Antibody Fv variants against a GCN5-like N-acetyltransferase from Lactobacillales

Target sequence: MRVHTGSETWQHAAALYIRLNVFVLERGIAIEDEFDDNDEPDRVYTVVYSDDGQPAATGRFQTIDDQTMRPGRIATLKAFRGQHLGAQVIVELETYGKAHGYTKSLIHSELTAQGFYERQGYHVVSDIYEEDGVPCVNVAKDL

Starting heavy chain (HC) and light chain (LC), each numbered sequentially: VH: QVQLVQSGAEVKKPGSSVKVSCKASGGSFSSFAMHWVRQAPGQGLEWIGRILPLFDLTNYNQKFKGRATITADKSTSTAYMELSSLRSEDTAVYYCARPNGKPDYLFDYWGQGTLVTVSS VL: QIQLTQSPSSLSASVGDRVTITCSASSSVAEMYWYQQKPGKAPKAWIYYTSNLESGVPSRFSGSGSGTDYTLTISSLQPEDFATYYCQQKHRGPFTFGGGTKVEIK

Predicted complex (target, then binder):
């Protein structure tokens, strides 16, 4: 497995390919709801590639303020699940954020993913809320 | 430094259409969403929809789906919102608004507004 | 679609008063955004991610809340604070605004 964090055109293509498959095709989210204001050309993504160069998992680097990063759109292709790639994506996004002066990370987590983020050192910082009928909770970590 | 300049006020009859323009300057046009928001006299703000110019991808408030058409011309850095089958309740100031990208989802830049009056 | 209900719809207060405006969501949301609008002008971004002040916003303003209940507070009202304040939520699907709270100085 090889990982890259950047904003190159081919990196955008890989990240959006994974999200199209996971969120649009598998989960049924409408294209116009999945791709949003935060997918501009300079946006930074982490992508994990298999040894043969297949995009496998991704995450999007976002921010709340000058000190707080907000990773989002964390997805792993079905064929690559169960290999801790989501955790690797989070670690790589945190490394990028620390290198760029961010000291906190906050994530809008689906409630079913809360345990995954807690295993990465995140802790719950909000009540449960709904986003498009999906129960969610905010989790945060000091970097 | 980003400026959004909208087309001038219009007076329209019921059943007609209006097309409002929003010209962006002072920054990249195609990299950012353009949103449209309206405000009827003495009323609050109502989101109409947005376009992602890079992808030519639109998303609409369901209330306006079928009547509103949002487009972008990257060569002129201009977004358009067309509203068809106008009624008197469509009388409003129409704004274009754009995020800065930091912080996410915040509408940092607004056009001056375009008054559309629908009367017989 | 999430409906936002602001309260009160209008208020009058004296210079120096503490003013609190509420925004209630029809279901829980992750955060809230606030805009200030003066008569004849476009809205201005004011508070983002519930509690962060936009650049140039005076420190007498604050935002707070979670779940369904959010507030904007002005600790000591000034004459330049007369305006209408709107809350906004931004989740997948259509963005929605509250109905606005008009603040008048007396």
């Amino acid at each position: 497995m090889r990982v890259h964090t950047g904003s190159e055109t081919w990196q955008h293509a890989a990240a959006l390919y994974i999200r199209l498959n996971v969120f649009v095709l598998e989960r049924g989210i409408a294209i116009e709801d999945e791709f949003d204001d935060n997918d501009e050309p300079d946006r930074v993504y982490t992508v994990v590639y298999s040894d043969d160069g297949q995009p496998a998992a991704t995450g999007r680097f976002q921010t709340i303020d000058d000190q707080t990063m907000r990773p989002g759109r964390i997805a792993t292709l079905k064929a690559f699940r169960g290999q801790h790639l989501g955790a690797q994506v989070i670690v790589e996004l945190e490394t990028y954020g620390k290198a760029h002066g961010y000291t906190k990370s906050l994530i809008h987590s689906e409630l079913t993913a809360q345990g995954f983020y807690e295993r990465q050192g995140y802790h719950v910082v909000s009540d449960i809320y709904e986003e498009d009928g999906v129960p969610c909770v905010n989790v945060a970590k000091d970097l | 430094q980003v400026q959004l300049v909208q087309s001038g006020a219009e007076v329209k009859k019921p059943g007609s259409s209006v097309k409002v323009s929003c010209k962006a300057s002072g920054g990249s046009f195609s990299s950012f969403a353009m949103h449209w928001v309206r405000q009827a006299p003495g009323q609050g703000l109502e989101w109409i929809g947005r376009i992602l110019p890079l992808f030519d991808l639109t998303n609409y408030n369901q209330k306006f789906k079928g009547r509103a058409t949002i487009t972008a011309d990257k060569s002129t850095s201009t977004a358009y919102m067309e509203l068809s089958s106008l009624r008197s309740e469509d009388t409003a100031v129409y704004y274009c608004a754009r995020p800065n990208g930091k912080p996410d989802y915040l509408f940092d830049y607004w056009g001056q507004g375009t008054l559309v009056t629908v009367s017989s | 679609q999430i409906q936002l209900t602001q309260s009160p719809s209008s208020l009058s207060a004296s210079v120096g008063d503490r003013v609190t405006i509420t925004c209630s969501a029809s279901s829980s949301v992750a955060e809230m955004y606030w805009y200030q609008q003066k008569p004849g002008k476009a809205p201005k971004a004011w508070i983002y991610y519930t509690s962060n002040l936009e650049s140039g916003v005076p420190s007498r303003f604050s935002g707070s809340g979670s779940g369904t209940d959010y507030t904007l507070t002005i600790s000591s009202l000034q004459p330049e604070d007369f305006a209408t304040y709107y809350c906004q939520q931004k989740h997948r699907g259509p963005f929605t605004f509250g109905g606005g709270t008009k603040v008048e100085i007396k």

All structures and binding outcomes here were computed predictions, not measurements.

Round 1 applied LC Tyr48Leu + LC His91Lys to the starting design, the initial reference. Framework Tyr48 had grazed target Ile64 and Asp65, and His91 in CDR-L3 had rested against target Glu131. The pair was predicted to be strongly deleterious and was dropped. No reliable pose emerged, and neither edit could be blamed separately.

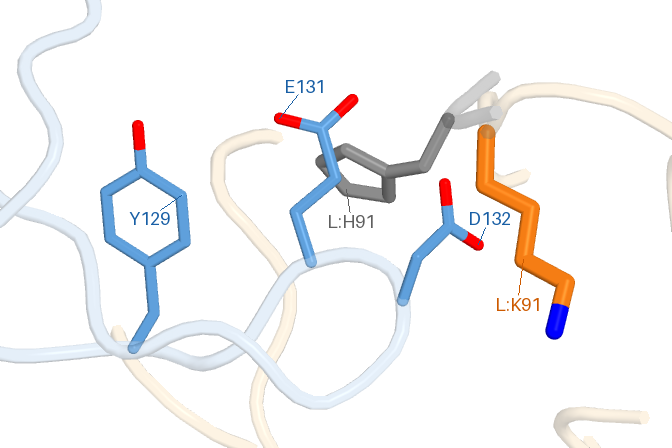
LC His91Lys beside target Tyr129, Glu131 and Asp132, with the old side chain gray, the new one orange and target residues blue. The close-ups each come from a single predicted structure, whose polar contacts are dashed; the text counts only contacts that most of the models share.

Round 2 tried HC Leu52Arg + LC Ala30Val. Leu52 in CDR-H2 had contacted target Asp36, while Ala30 in CDR-L1 had sat against target His108 and Tyr129. The variant came out far behind in the prediction and was set aside. Its placement was uncertain, though either larger side chain might have crowded a close contact.

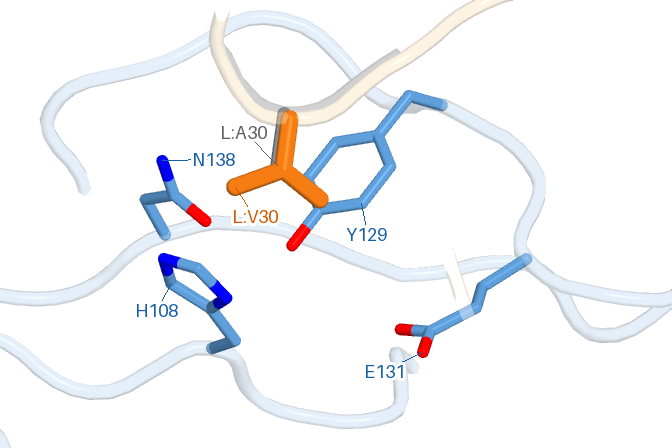
LC Ala30Val, overlaid on the reference pose, with target His108, Tyr129, Glu131 and Asn138.

Round 3 combined HC Leu52Arg + HC Asp104Gln. Leu52 had touched target Asp36. Asp104 in CDR-H3 had formed a salt bridge with target Arg43, hydrogen-bonded to Gln62 and leaned on Asn38. Together the edits were predicted to impair binding severely, so the reference stood. No dependable complex resulted. Losing the charge pair was a plausible cost, but Arg52, shared with round 2, was also suspect.

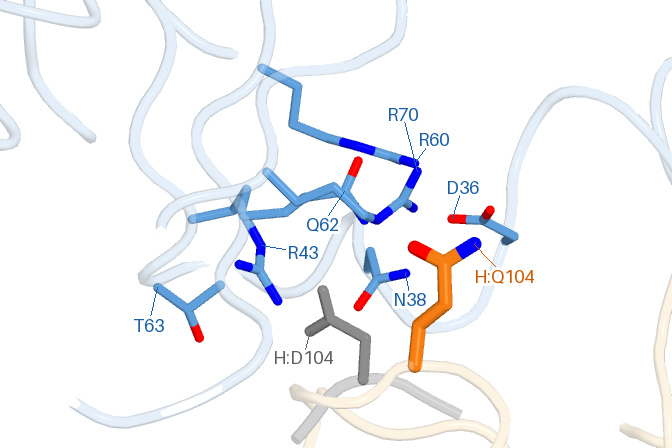
HC Asp104Gln, overlaid on the reference pose, with target residues including Asn38, Arg43 and Gln62.

Round 4 made LC Glu31His in CDR-L1, where the glutamate had only brushed target His108. The prediction put it far behind, and it was discarded. The model gave no settled pose. The negative charge may have mattered, but so light a contact did not explain the loss.

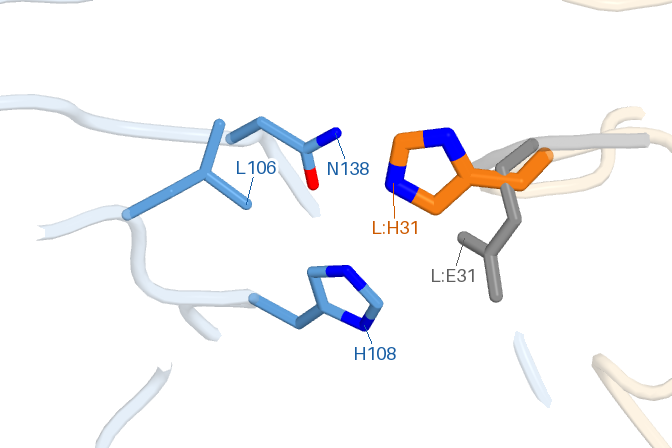
LC Glu31His, overlaid on the reference pose, with target Leu106, His108 and Asn138.

Round 5 tested HC Arg50Phe + LC Tyr48Phe. Arg50 in CDR-H2 had hydrogen-bonded to the backbone of target Glu32 and Phe35 and formed a salt bridge with Asp37. Tyr48 had skimmed target Ile64 and Asp65. Predicted to be highly deleterious, the pair was not kept. New contacts could not be assigned. Phenylalanine could supply neither arginine's charge nor its hydrogen bonds, a likely cost that this round did not isolate.

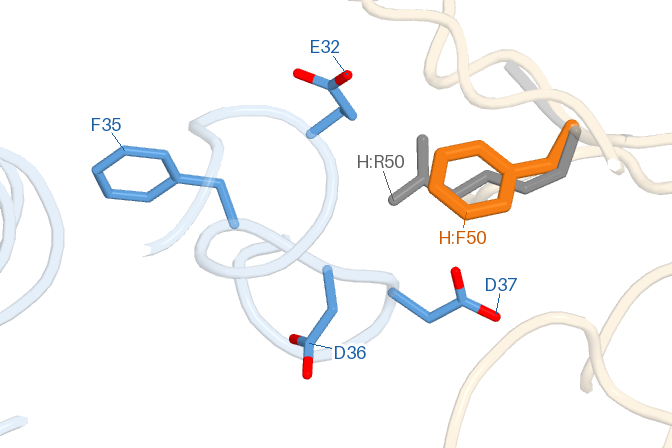
HC Arg50Phe, overlaid on the reference pose, with target Glu32, Phe35, Asp36 and Asp37.

Round 6 introduced HC His35Asn in CDR-H1, replacing a hydrogen-bond partner of target Asp37. The edit was predicted to impair binding greatly, leaving the reference unchanged. No trustworthy pose was found. Asparagine can also donate hydrogen bonds, but may have been too short to reach the carboxylate.

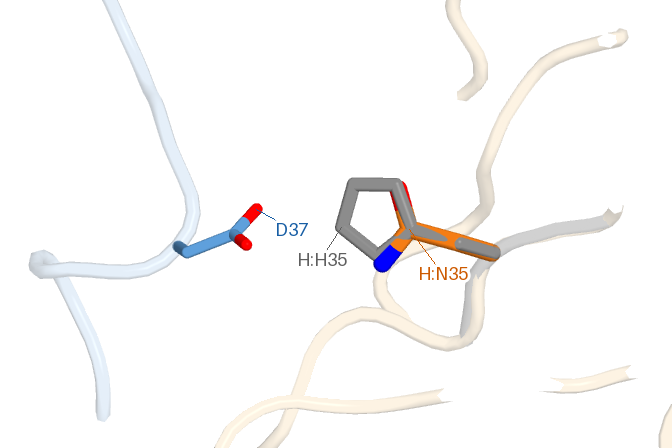
HC His35Asn, overlaid on the reference pose, with target Asp37.

Round 7 paired HC Ala33Ile + LC Glu31Asp. Ala33 in CDR-H1 had nestled against target Asp37, and Glu31 had lightly touched target His108. This variant fell far behind in the prediction and was dropped. Its binding geometry was unresolved. Isoleucine might have crowded Asp37, or the shorter acid might have lacked glutamate's reach.

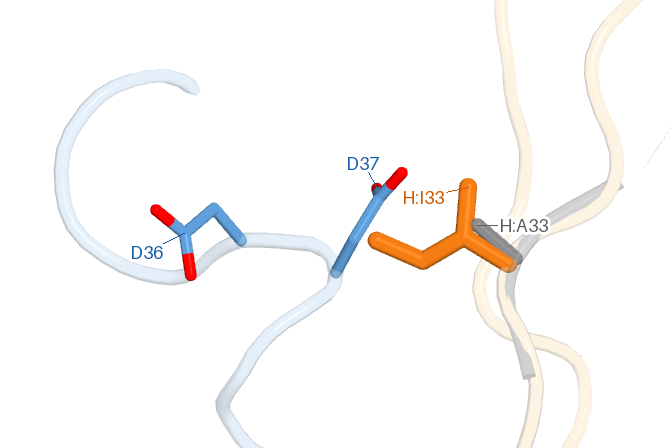
HC Ala33Ile, overlaid on the reference pose, with target Asp36 and Asp37.

Round 8 made HC Pro99Val + HC Asp108Ser, both in CDR-H3. Pro99 had grazed target Asp37, and Asp108 had made no lasting target contact. The combination was predicted to be deleterious, and the reference held. It could not be placed reliably, and the old contacts offered little explanation.

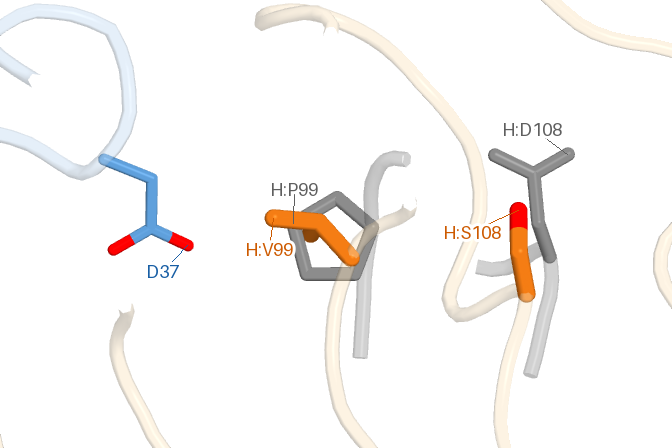
HC Pro99Val + HC Asp108Ser with target Asp37.

Round 9 took HC Pro99Val alone, again replacing the proline at the edge of target Asp37. It came out ahead in the prediction and became the reference. Valine still only brushed Asp37, but HC Phe32 gained contact with target Glu40, suggesting a small adjustment of the loops. The comparison implicated Asp108Ser in round 8, at least alongside Val99, perhaps through loop shape.

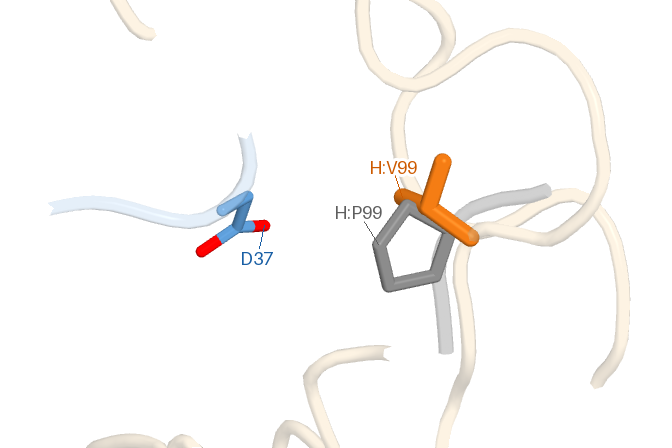
HC Pro99Val with target Asp37.

Round 10 tried HC Phe55Arg in CDR-H2, where the ring had lain against target Leu16 and Asp39. A large impairment of binding was predicted, and phenylalanine stayed. The variant had no clear pose. Despite the nearby acid, a charged side chain probably substituted poorly for nonpolar packing against leucine.

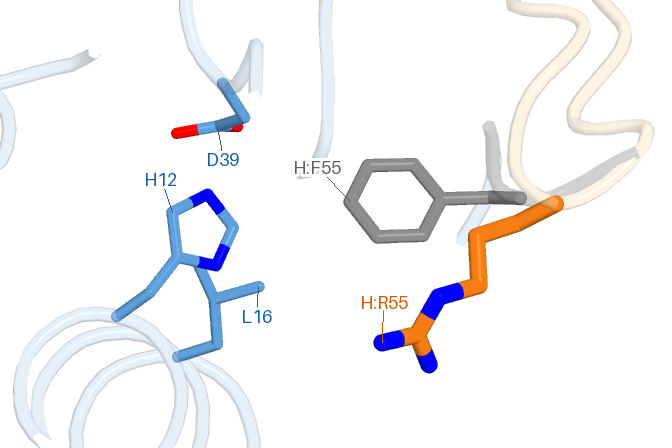
HC Phe55Arg, overlaid on the reference pose, with target His12, Leu16 and Asp39.

Round 11 tested LC Ala30Gln, at the alanine tucked against target His108 and Tyr129. It was predicted to be strongly deleterious and was rejected. No firm contacts could be read. Glutamine may have been too bulky for the space, consistent with the valine variant in round 2.

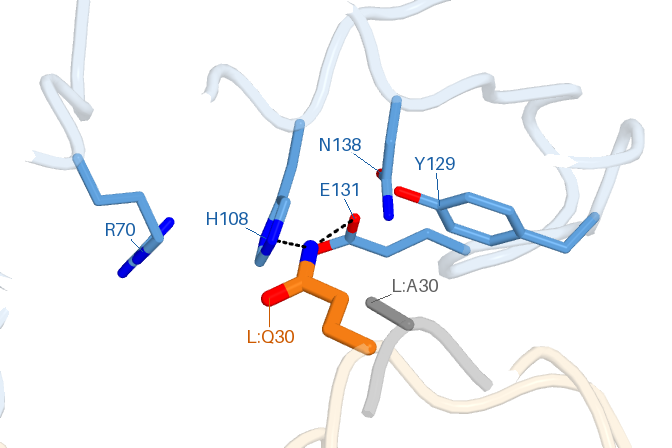
LC Ala30Gln with target Arg70, His108, Tyr129, Glu131 and Asn138.

Round 12 made HC Ala33Asn, where the methyl group had met target Asp37. The prediction placed it far behind, so alanine remained. The complex was poorly defined. With both polar asparagine and, in round 7, nonpolar isoleucine appearing in weaker-ranked variants, limited room seemed the simplest reading.

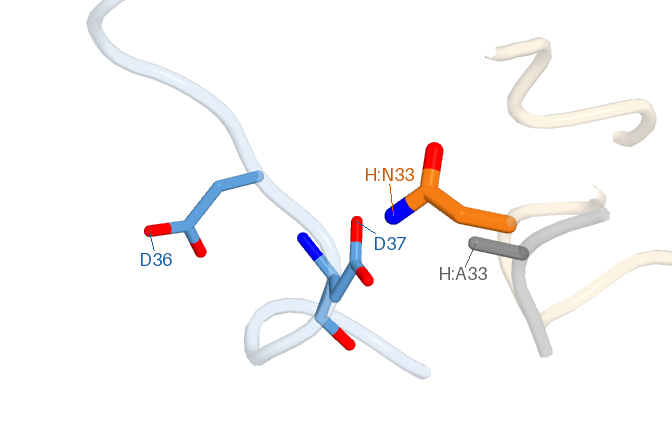
HC Ala33Asn, overlaid on the reference pose, with target Asp36 and Asp37.

Round 13 introduced HC Arg50Ile, at the arginine linking target Asp37 with the backbone of Glu32 and Phe35. This was predicted to impair binding sharply and was not retained. No convincing pose emerged. As with phenylalanine, the likely cause was a nonpolar side chain unable to sustain that polar network.

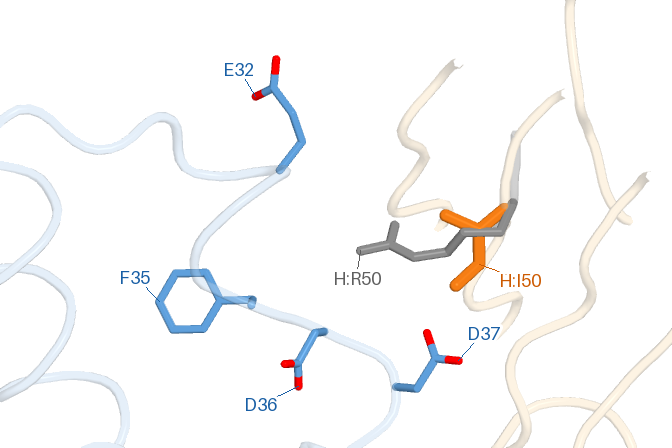
HC Arg50Ile, overlaid on the reference pose, with target Glu32, Phe35, Asp36 and Asp37.

Round 14 tried LC Pro94Arg in CDR-L3, where proline had made no persistent target contact. The variant came out far ahead in the prediction and became the reference. Arginine made no steady contact either, so direct interactions did not explain the gain. Longer-range attraction to the acidic target surface or a changed loop conformation may have contributed.

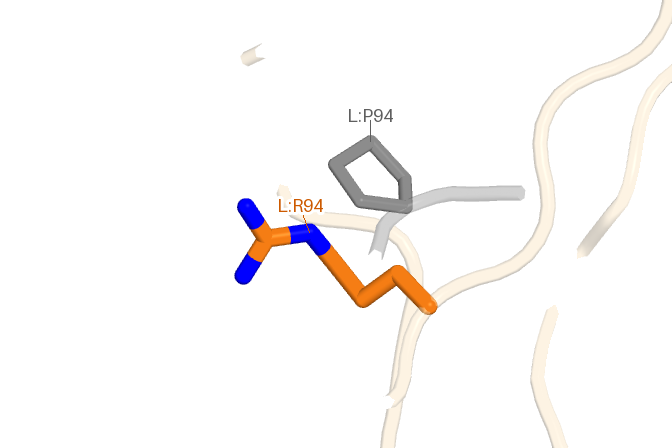
LC Pro94Arg, with no target residue near enough to draw.

Round 15 combined HC Leu54Ile + LC His91Gln. Leu54 in CDR-H2 had rested on target Pro41, while His91 in this reference had only skimmed target Asp132. The pair was predicted to be beneficial and was carried forward. Ile54 kept the Pro41 contact, and Gln91 lay against target Glu131 and hydrogen-bonded to the Asp132 backbone. Elsewhere, HC Tyr105 gained contact with target Asn38, and LC Ser28 formed a backbone-to-backbone hydrogen bond with target Glu130. The amide's new bond plausibly helped, but neither edit was tested alone.

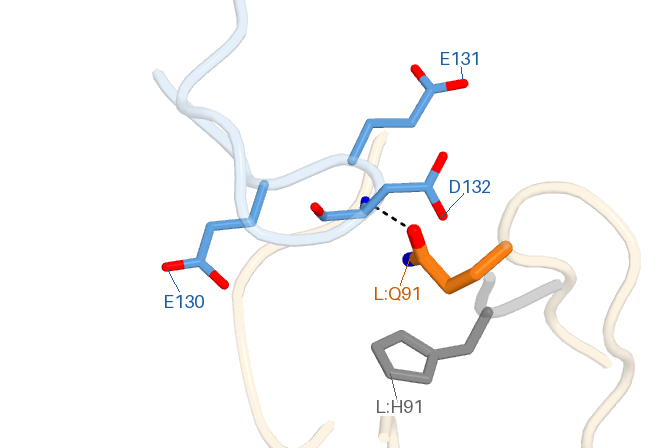
LC His91Gln with target Glu130, Glu131 and Asp132.

The best design overall carried HC Leu54Ile + HC Pro99Val + LC His91Gln + LC Pro94Arg and came out far ahead of the start in the prediction.

Final sequences: VH: QVQLVQSGAEVKKPGSSVKVSCKASGGSFSSFAMHWVRQAPGQGLEWIGRILPIFDLTNYNQKFKGRATITADKSTSTAYMELSSLRSEDTAVYYCARVNGKPDYLFDYWGQGTLVTVSS VL: QIQLTQSPSSLSASVGDRVTITCSASSSVAEMYWYQQKPGKAPKAWIYYTSNLESGVPSRFSGSGSGTDYTLTISSLQPEDFATYYCQQKQRGRFTFGGGTKVEIK

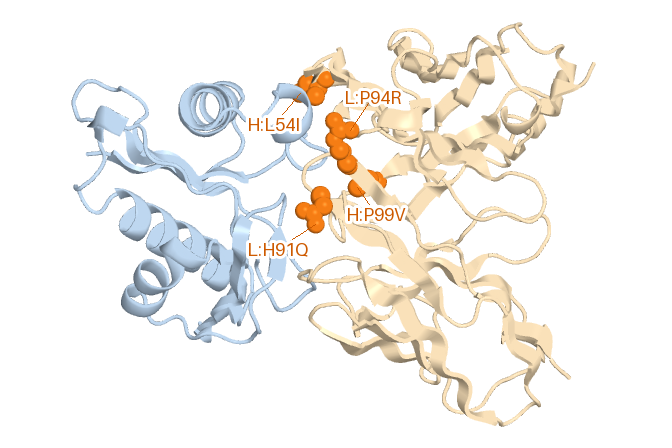
The final complex, with the target pale blue, the binder pale orange and side chains differing from the start as orange spheres.

The predictions favored a binder built around the target's acidic stretch from Glu32 to Glu40. Target Asp37 was central, held by positively charged HC Arg50, hydrogen-bonding HC His35 and small HC Ala33. Beside it, HC Tyr105 hydrogen-bonded to target Asp36 and Asn38, and acidic HC Asp104 paired with target Arg43. Nonpolar HC Leu52, Ile54, Phe55 and Leu57 supplied the surrounding packing, and valine was preferred to proline at HC 99.

On the LC, the predictions favored alanine at 30 against target Tyr129, glutamate at 31 and, alongside HC Ile54, glutamine at 91. In the final model, LC Arg94 did form a salt bridge with target Asp33, as did LC Arg92 with target Glu34 and Asp132. Positive charge was not welcome everywhere, however: variants with arginine at HC 52 or 55, or lysine at LC 91, fell far behind, though only HC 55 was tested singly. The predictions also argued against enlarging HC Ala33 or LC Ala30, replacing the polar partners of target Asp37, or assuming that residues with little target contact, such as LC Glu31 and HC Asp108, were free to change.